# Reading a nanobody interface on archaeal eL33

Our target was eL33, a protein of the large ribosomal subunit, here from an archaeon. The sequence shown may be one domain of it.

Target sequence: MVYAMRAVIVSFRRSGNNQYERYALIRIDGVEDYKSAHKYIGRKVIWIHPRTRTRIHGKIIRVHGKNGIVLASFRRGLPGQALGTSVELR

The binder was a nanobody, a single antibody domain that reaches its target mainly through three loops, CDR1, CDR2 and CDR3. Residues are numbered sequentially along each chain as shown, not by an antibody scheme.

Starting nanobody: DVQLVESGGGVVQPGGSLRLSCVASGYTGSFLYMGWYRQAPGKEREKVAHIGLLGTTEYADSAKGRFTISRDESKNTVYLQMNSLRPEDTAAYYCRALGSRTYRFYWGQGTLVTVSS

Predicted complex (target, then binder):
Amino acid sequence: MVYAMRAVIVSFRRSGNNQYERYALIRIDGVEDYKSAHKYIGRKVIWIHPRTRTRIHGKIIRVHGKNGIVLASFRRGLPGQALGTSVELR
Amino acid sequence: DVQLVESGGGVVQPGGSLRLSCVASGYTGSFLYMGWYRQAPGKEREKVAHIGLLGTTEYADSAKGRFTISRDESKNTVYLQMNSLRPEDTAAYYCRALGSRTYRFYWGQGTLVTVSS
């Protein structure tokens, strides 16, 4: 809301093989419709493990639905505890 | 209709403690995270602490070591225990939550914390 860079992992893609842990749905603060979300396609995201500080890089690849949710593809699978945690937008 | 209601704010001397509570109502399901932001007069709203559904906590540097966030799943409630309070902690404190079914952010109305002698 105050910062457009606040983004949170809200779900993982569940269909298919283990590669779906690499795909995550992200809620970006202040982004609530398709038009606003479309501007983020191609943006880099980084998930940082809260304890180990390990960085996992990814990219927003498409809009998911009509309420501003985006899909990101990460270089490695995210741990389940990433659900509900922040990502950096670059 | 979802409501987040904060309580526990007040006036306290430096070095004192306060415990803030935020109760969520009107939501079916869990929150992916709940947390606290604050806004001092003339400043931007800033993160204080967040706690995720699985218990993962995140703290701003200004809060580490002094503030502790916790949640009670059975009551859809989040708490902020604030110890060793300083005048610069004076602010309106806002509860925030992210709904697990809606994927929407919700804000509370705020509770005022004043730290002064």

Everything here, the structures as well as the effects on binding, was computed; none of it was measured.

The starting site mixed greasy and charged surface. On the target, Val8, Val10 and Arg27 sat in strands, while Arg6, Asp29, Pro50, Ile69, Leu83 and Thr85 sat in loops. The binder's Leu32 in CDR1 lay against Val10 and Leu83, and Thr56 in CDR2 covered Pro50 and Thr85. In CDR3, Leu98, Tyr103 and Phe105 covered the strands, while Arg96 paired with Asp29 but also sat near the like-charged Arg6. Each design below changed the best design so far, and we can ask each time what the chemistry would suggest.

## CDR1 and CDR2 beside Gly84 and Gln81

We began with Tyr33→Glu + Gly52→Phe + Leu54→Asn. Tyr33 had only grazed the target's Val8 and Gly84, Leu54 had grazed Gly80 and Gln81, and Gly52 had no lasting contact. The design ranked lower and was set aside. The model found no reliable placement for it, so its new contacts could not be read, nor the blame divided among three replacements.

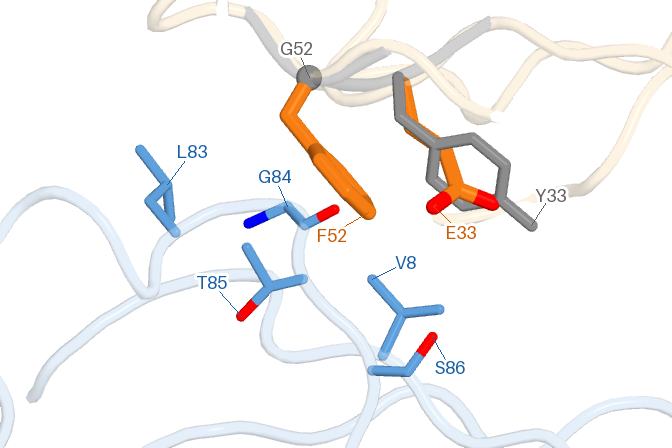
Tyr33→Glu and Gly52→Phe laid onto the earlier pose, with the old side chains gray, the new ones orange, and the target's Val8, Leu83, Gly84, Thr85 and Ser86 blue. In every panel, a dashed line is a polar contact in that particular model; the text goes by what most predictions agree on, which may be fewer bonds.

Next came Leu54→Asn alone, trading a greasy side chain for a polar one beside the target's Gly80 and Gln81. The modelled interaction got weaker, and the starting design stayed in place. Again no dependable pose emerged, so the contacts did not explain the drop.

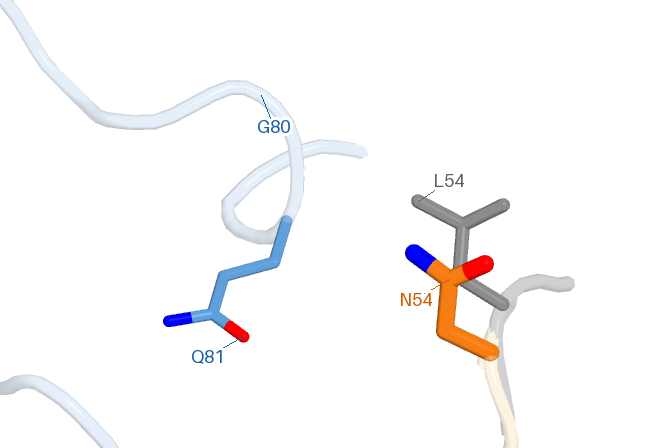
Leu54→Asn beside the target's Gly80 and Gln81.

The same replacement then returned in company: His50→Trp + Leu54→Asn + Phe105→Asn. His50 had brushed the target's Arg6, while Phe105 had lain against Val8, Arg27 and Asp29. This design, too, was predicted to destabilize the complex, and it was not kept. Without a trustworthy pose, we could only note that asparagine at 105 gave up a large aromatic ring; the three effects stayed tangled.

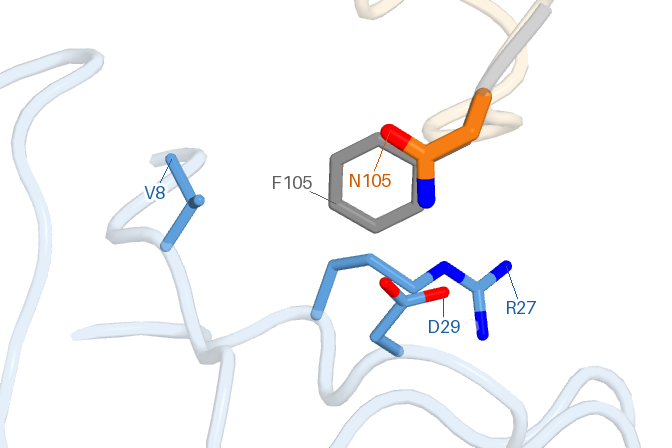
Phe105→Asn laid onto the earlier pose, near the target's Val8, Arg27 and Asp29.

## CDR3 across the strands

Glu58→Asp + Arg96→Lys + Tyr103→Ser kept two charges and removed one ring. Glu58 had grazed the target's Thr85 and Ser86; Arg96 had its salt bridge with Asp29; Tyr103 had covered Val10 and Ile69, with its own backbone hydrogen-bonded to Arg27. The design ranked lower and went no further. Its pose was too uncertain to show which replacement mattered.

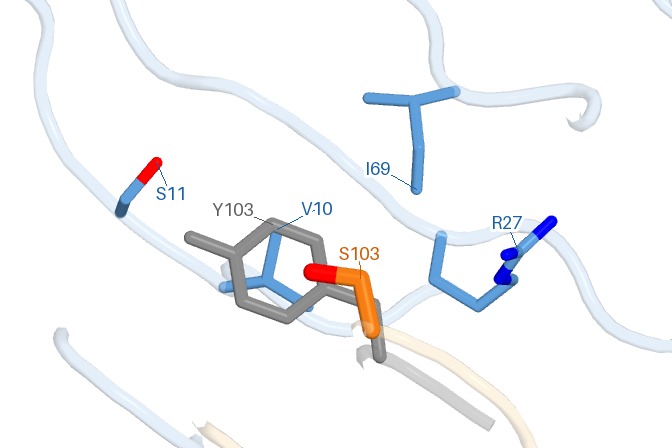
Tyr103→Ser near the target's Val10, Ser11, Arg27 and Ile69.

Arg104→His changed a residue with no lasting contact on the target. The ranking was essentially level, so the starting design remained the reference. His104 now brushed the target's Arg27 and Glu32, and the binder's Glu58 gained a hydrogen bond to the backbone of Ser86. Those small gains did not translate into a clear predicted benefit.

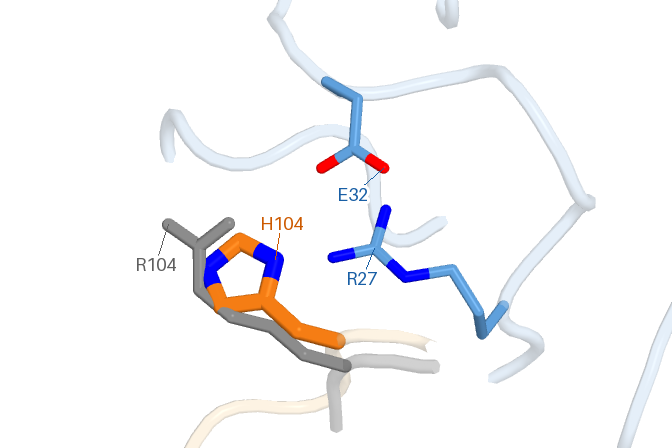
Arg104→His near the target's Arg27 and Glu32.

## Between CDR1 and CDR3

Back in CDR1, Tyr33→Gln replaced an aromatic ring that had only skimmed the target's Val8 and Gly84. The modelled interaction got much stronger, and this became the best design so far. Gln33 lay against Val8, and its side chain hydrogen-bonded to the backbone of Gly84. Glu58 also gained contact with Ser86, including a hydrogen bond to its backbone, while the binder's Tyr37 lost its hydrogen bond to Arg6. A likely reason is that glutamine's polar amide could satisfy the backbone at Gly84.

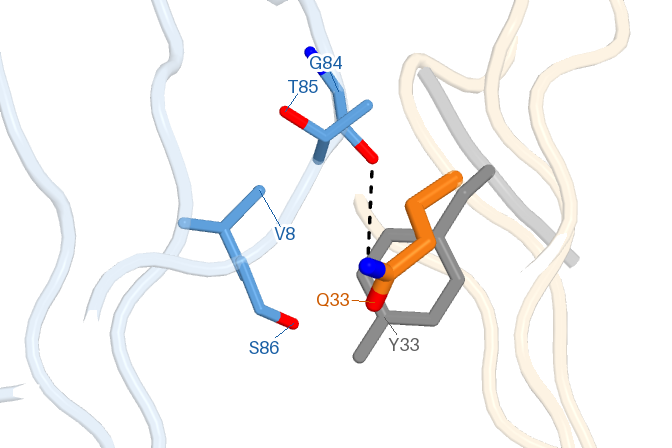
Tyr33→Gln near the target's Val8, Gly84, Thr85 and Ser86.

With Gln33 in place, Tyr103→Ser was tried alone. Tyr103 still covered the target's Val10 and Ile69 and held Arg27 through its backbone. The replacement was predicted to destabilize the complex, so Tyr103 stayed. Ser103 kept the backbone hydrogen bond but lost both greasy contacts, and a new salt bridge from the binder's Arg104 to Glu32 did not make up for them. Serine was probably too small to cover that patch.

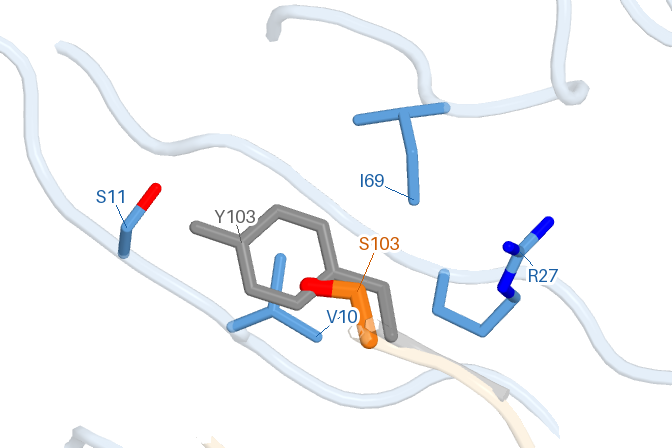
Tyr103→Ser near the target's Val10, Ser11, Arg27 and Ile69.

Leu32→Tyr enlarged the side chain that lay against the target's Val10 and Leu83. This design ranked lower, and Leu32 was retained. Tyr32 still touched Val10 and hydrogen-bonded to its backbone, but no longer reached Leu83. Elsewhere, Gln33 bonded to Ser86, Leu54 met Leu83 and Leu98 met Arg27. With so many contacts gained, the contact list did not account for the loss.

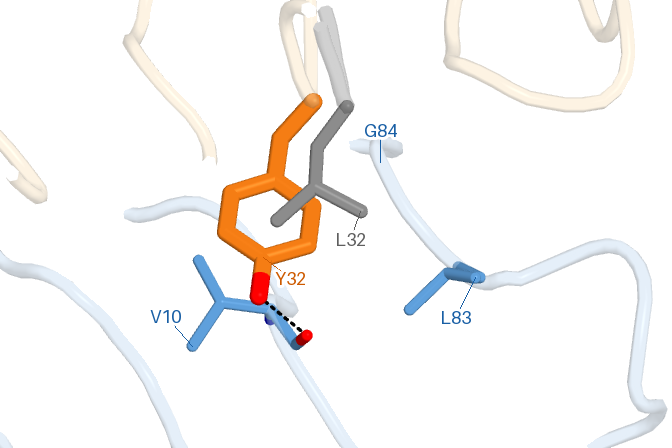
Leu32→Tyr near the target's Val10, Leu83 and Gly84.

Phe105→Leu asked whether a smaller, non-aromatic side chain could replace the ring against the target's Val8, Arg27 and Asp29. The modelled interaction got much weaker, and Phe105 was kept. Leu105 touched only Asp29. The smaller side chain probably left Val8 and Arg27 less well covered.

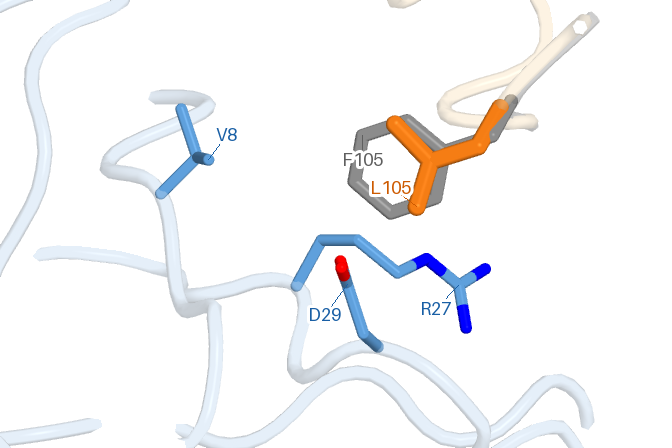
Phe105→Leu near the target's Val8, Arg27 and Asp29.

## Leu83 and the Phe105 contact

Leu53→Ile + Thr102→Asp joined a subtle change of shape to a new negative charge. Leu53 had just touched the target's Leu83, and Thr102 had made no lasting contact. The pair was predicted to stabilize the complex and became the best design so far. Ile53 now lay properly against Leu83, and Asp102 came near Arg27, where opposite charges may have helped. The two were never separated, so neither earned the credit.

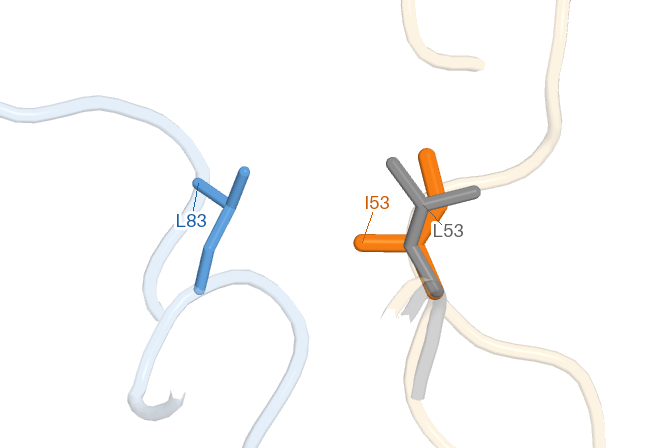
Leu53→Ile near the target's Leu83.

Phe105→Leu was then repeated in this new setting, where Phe105 held the same three target residues. Once more the design ranked lower, though by less than before, and the phenylalanine remained. Leu105 again kept Asp29 but lost Val8 and Arg27, which fits the idea that the larger ring covered this area better.

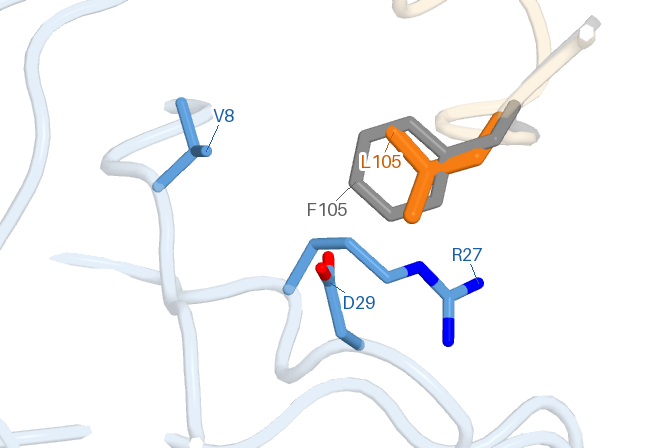
Phe105→Leu in the newer design, near the target's Val8, Arg27 and Asp29.

## Around Arg6 and Asp29

Leu32→Ala + Arg96→Gln trimmed the side chain on the target's Val10 and Leu83 and removed the charge paired with Asp29. The complex was predicted to be strongly destabilized, and neither replacement was carried forward. Ala32 only grazed Gly84, and Gln96 held nothing lasting. Leu98 reached Arg27 and Tyr37 met Arg6, yet the loss remained large. Lost greasy cover and a lost salt bridge were both plausible causes.

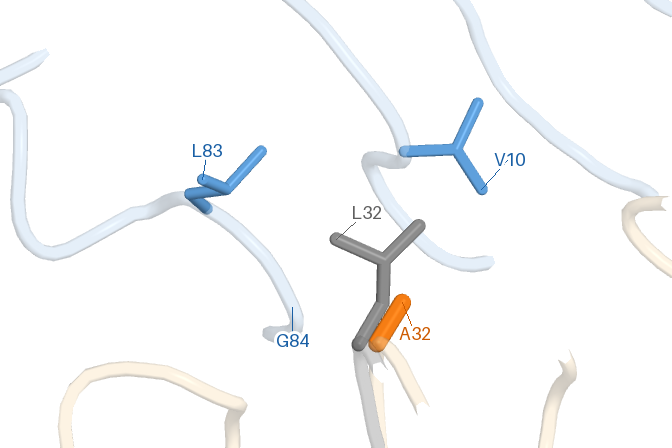
Leu32→Ala near the target's Val10, Leu83 and Gly84.

Gln33→Thr + Arg96→Thr + Asp102→Glu altered three polar or charged positions. Gln33 had touched the target's Val8 and bonded to the backbone of Gly84, Arg96 had paired with Asp29, and Asp102 had grazed Arg27. The design ranked far lower and was dropped. Thr33 kept the Gly84 bond but lost Val8, Thr96 merely brushed Arg6, and Glu102 still grazed Arg27. The shorter Thr33 may have contributed, but nothing isolated its share.

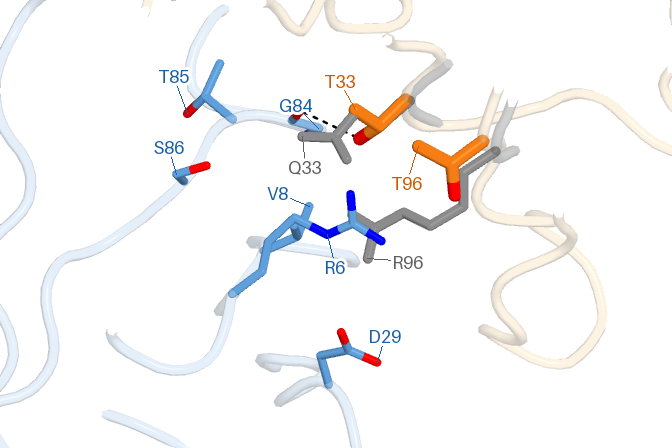
Gln33→Thr and Arg96→Thr near the target's Arg6, Val8, Asp29, Gly84, Thr85 and Ser86.

Leu32→Phe + Leu54→Phe + Thr57→Phe put in three aromatic rings. Leu32 had covered the target's Val10 and Leu83, Leu54 had skimmed Gly80 and Gln81, and Thr57 had skimmed Pro50. The modelled interaction got much weaker, so all three originals stayed. Yet Phe32 kept both partners, Phe54 gained Leu83 and Phe57 still grazed Pro50. The contacts did not explain the fall.

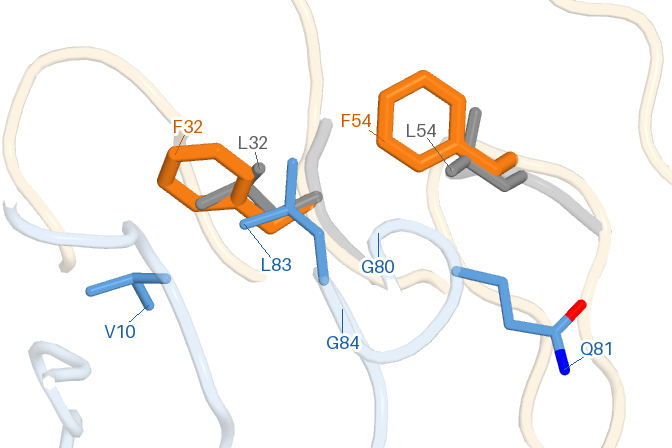
Leu32→Phe and Leu54→Phe near the target's Val10, Gly80, Gln81, Leu83 and Gly84.

Leu54→Asn + Thr56→Ile + Arg96→Thr revisited two familiar replacements and added a greasy one. Leu54 had skimmed the target's Gly80 and Gln81, Thr56 had covered Pro50 and Thr85, and Arg96 had paired with Asp29. The design ranked higher and became the best so far. Asn54 now lay against Gln81, Ile56 covered Gln81 as well as its former partners, and Thr96 touched and hydrogen-bonded to Arg6. Gln33 also bonded to Arg6, while Tyr37 and His50 lay against it. Removing a positive charge near Arg6 may have helped, but the gain belonged to the set.

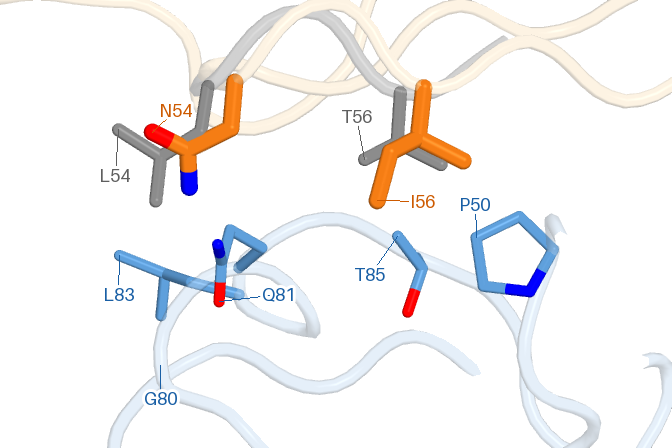
Thr56→Ile and Leu54→Asn near the target's Pro50, Gly80, Gln81, Leu83 and Thr85.

## The three loops together

Ile53→Val + Thr96→Ile + Tyr103→Phe made three modest changes of shape or polarity. Ile53 had lain against the target's Leu83, Thr96 had bonded to Arg6, and Tyr103 had covered Val10 and Ile69. The complex was predicted to be strongly destabilized, and the set was rejected. Val53 and Phe103 kept their partners, but Ile96 only grazed Arg6; its greasy side chain could not hydrogen-bond there. Gln33 and Phe105 also lost Val8, and Glu58 lost some contact with Ser86, despite new bonds from Asn54 to the backbones of Gln81 and Leu83. The individual shares stayed unknown.

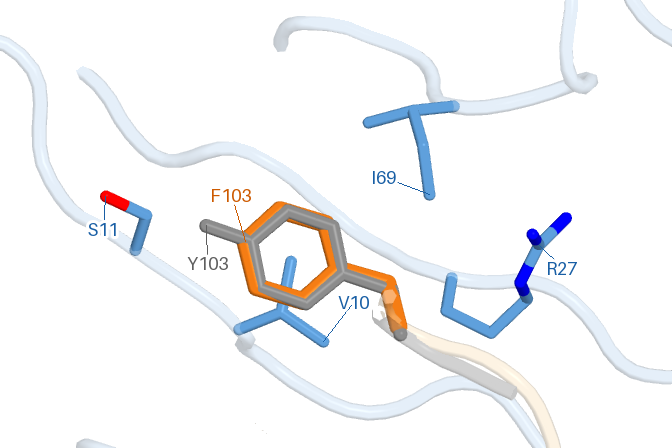
Tyr103→Phe near the target's Val10, Ser11, Arg27 and Ile69.

Leu32→Ala + Glu58→Asp + Asp102→Tyr followed. Leu32 had covered the target's Val10 and Leu83, Glu58 had hydrogen-bonded to both the side chain and backbone of Ser86, and Asp102 no longer had a lasting contact. This design ranked far lower and was discarded. No reliable pose was available; the smaller Ala32 and shorter Asp58 may have given up reach, but that remained a guess.

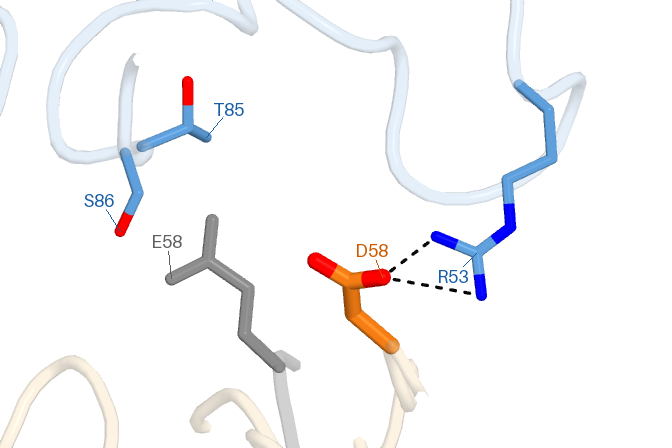
Glu58→Asp near the target's Arg53, Thr85 and Ser86.

Gln33→Tyr restored the original aromatic residue in the improved setting. Gln33 had touched the target's Val8 and bonded to Arg6 and to the backbone of Gly84. The modelled interaction got much weaker, and Gln33 stayed. Tyr33 still met Val8 and Arg6, and Trp107 also reached Arg6, but the Gly84 bond was gone. That loss was a likely reason, in keeping with the gain when glutamine first arrived.

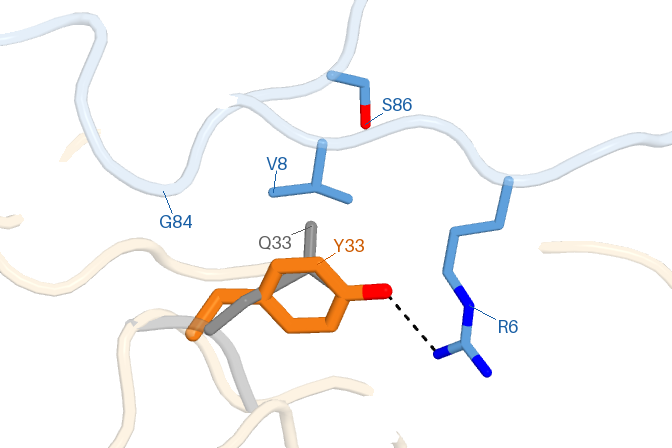
Gln33→Tyr near the target's Arg6, Val8, Gly84 and Ser86.

The overall best was therefore the design carrying Tyr33→Gln, Leu53→Ile, Leu54→Asn, Thr56→Ile, Arg96→Thr and Thr102→Asp. It ranked far above the start, with a confidently modelled interface.

Best design: DVQLVESGGGVVQPGGSLRLSCVASGYTGSFLQMGWYRQAPGKEREKVAHIGINGITEYADSAKGRFTISRDESKNTVYLQMNSLRPEDTAAYYCTALGSRDYRFYWGQGTLVTVSS

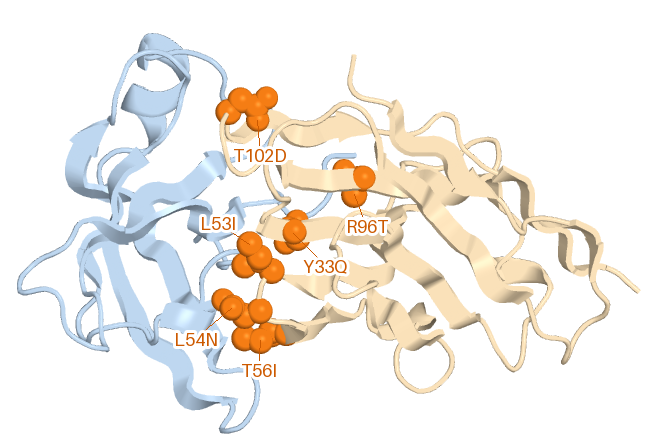
The whole complex, with the target pale blue, the binder pale orange, and side chains that differ from the start shown as orange spheres.

## What this target wants from a binder

The predictions favor a greasy core with polar contacts around it. At 32, leucine suited the target's Val10 and Leu83; tyrosine alone ranked lower, and the sets with alanine or phenylalanine also fell. At 103, tyrosine's ring covered Val10 and Ile69, and serine alone fared worse. At 105, phenylalanine was clearly favored over leucine across Val8, Arg27 and Asp29.

Position 33 calls for glutamine, long enough to touch Val8 and polar enough to bond to Gly84's backbone. Both direct exchanges between tyrosine and glutamine favored glutamine. Glu58 is worth keeping for its modelled bonds to Ser86, though no replacement there was tested alone.

Around CDR2, the best design favors isoleucine at 53 against Leu83 and at 56 against Pro50, Gln81 and Thr85, with asparagine at 54 beside Gln81. These came in sets, and asparagine at 54 ranked lower alone in the starting design, so its value seems to depend on its surroundings. Threonine at 96 fits the same caution: it bonded to Arg6 in the best design, but appeared in a much weaker one too.

What the predictions advise against is shrinking the core side chains, losing the Gly84 bond, or adding aromatic bulk simply because it makes contacts. Several designs gained contacts and still ranked lower, so a longer contact list is not, by itself, a better interface.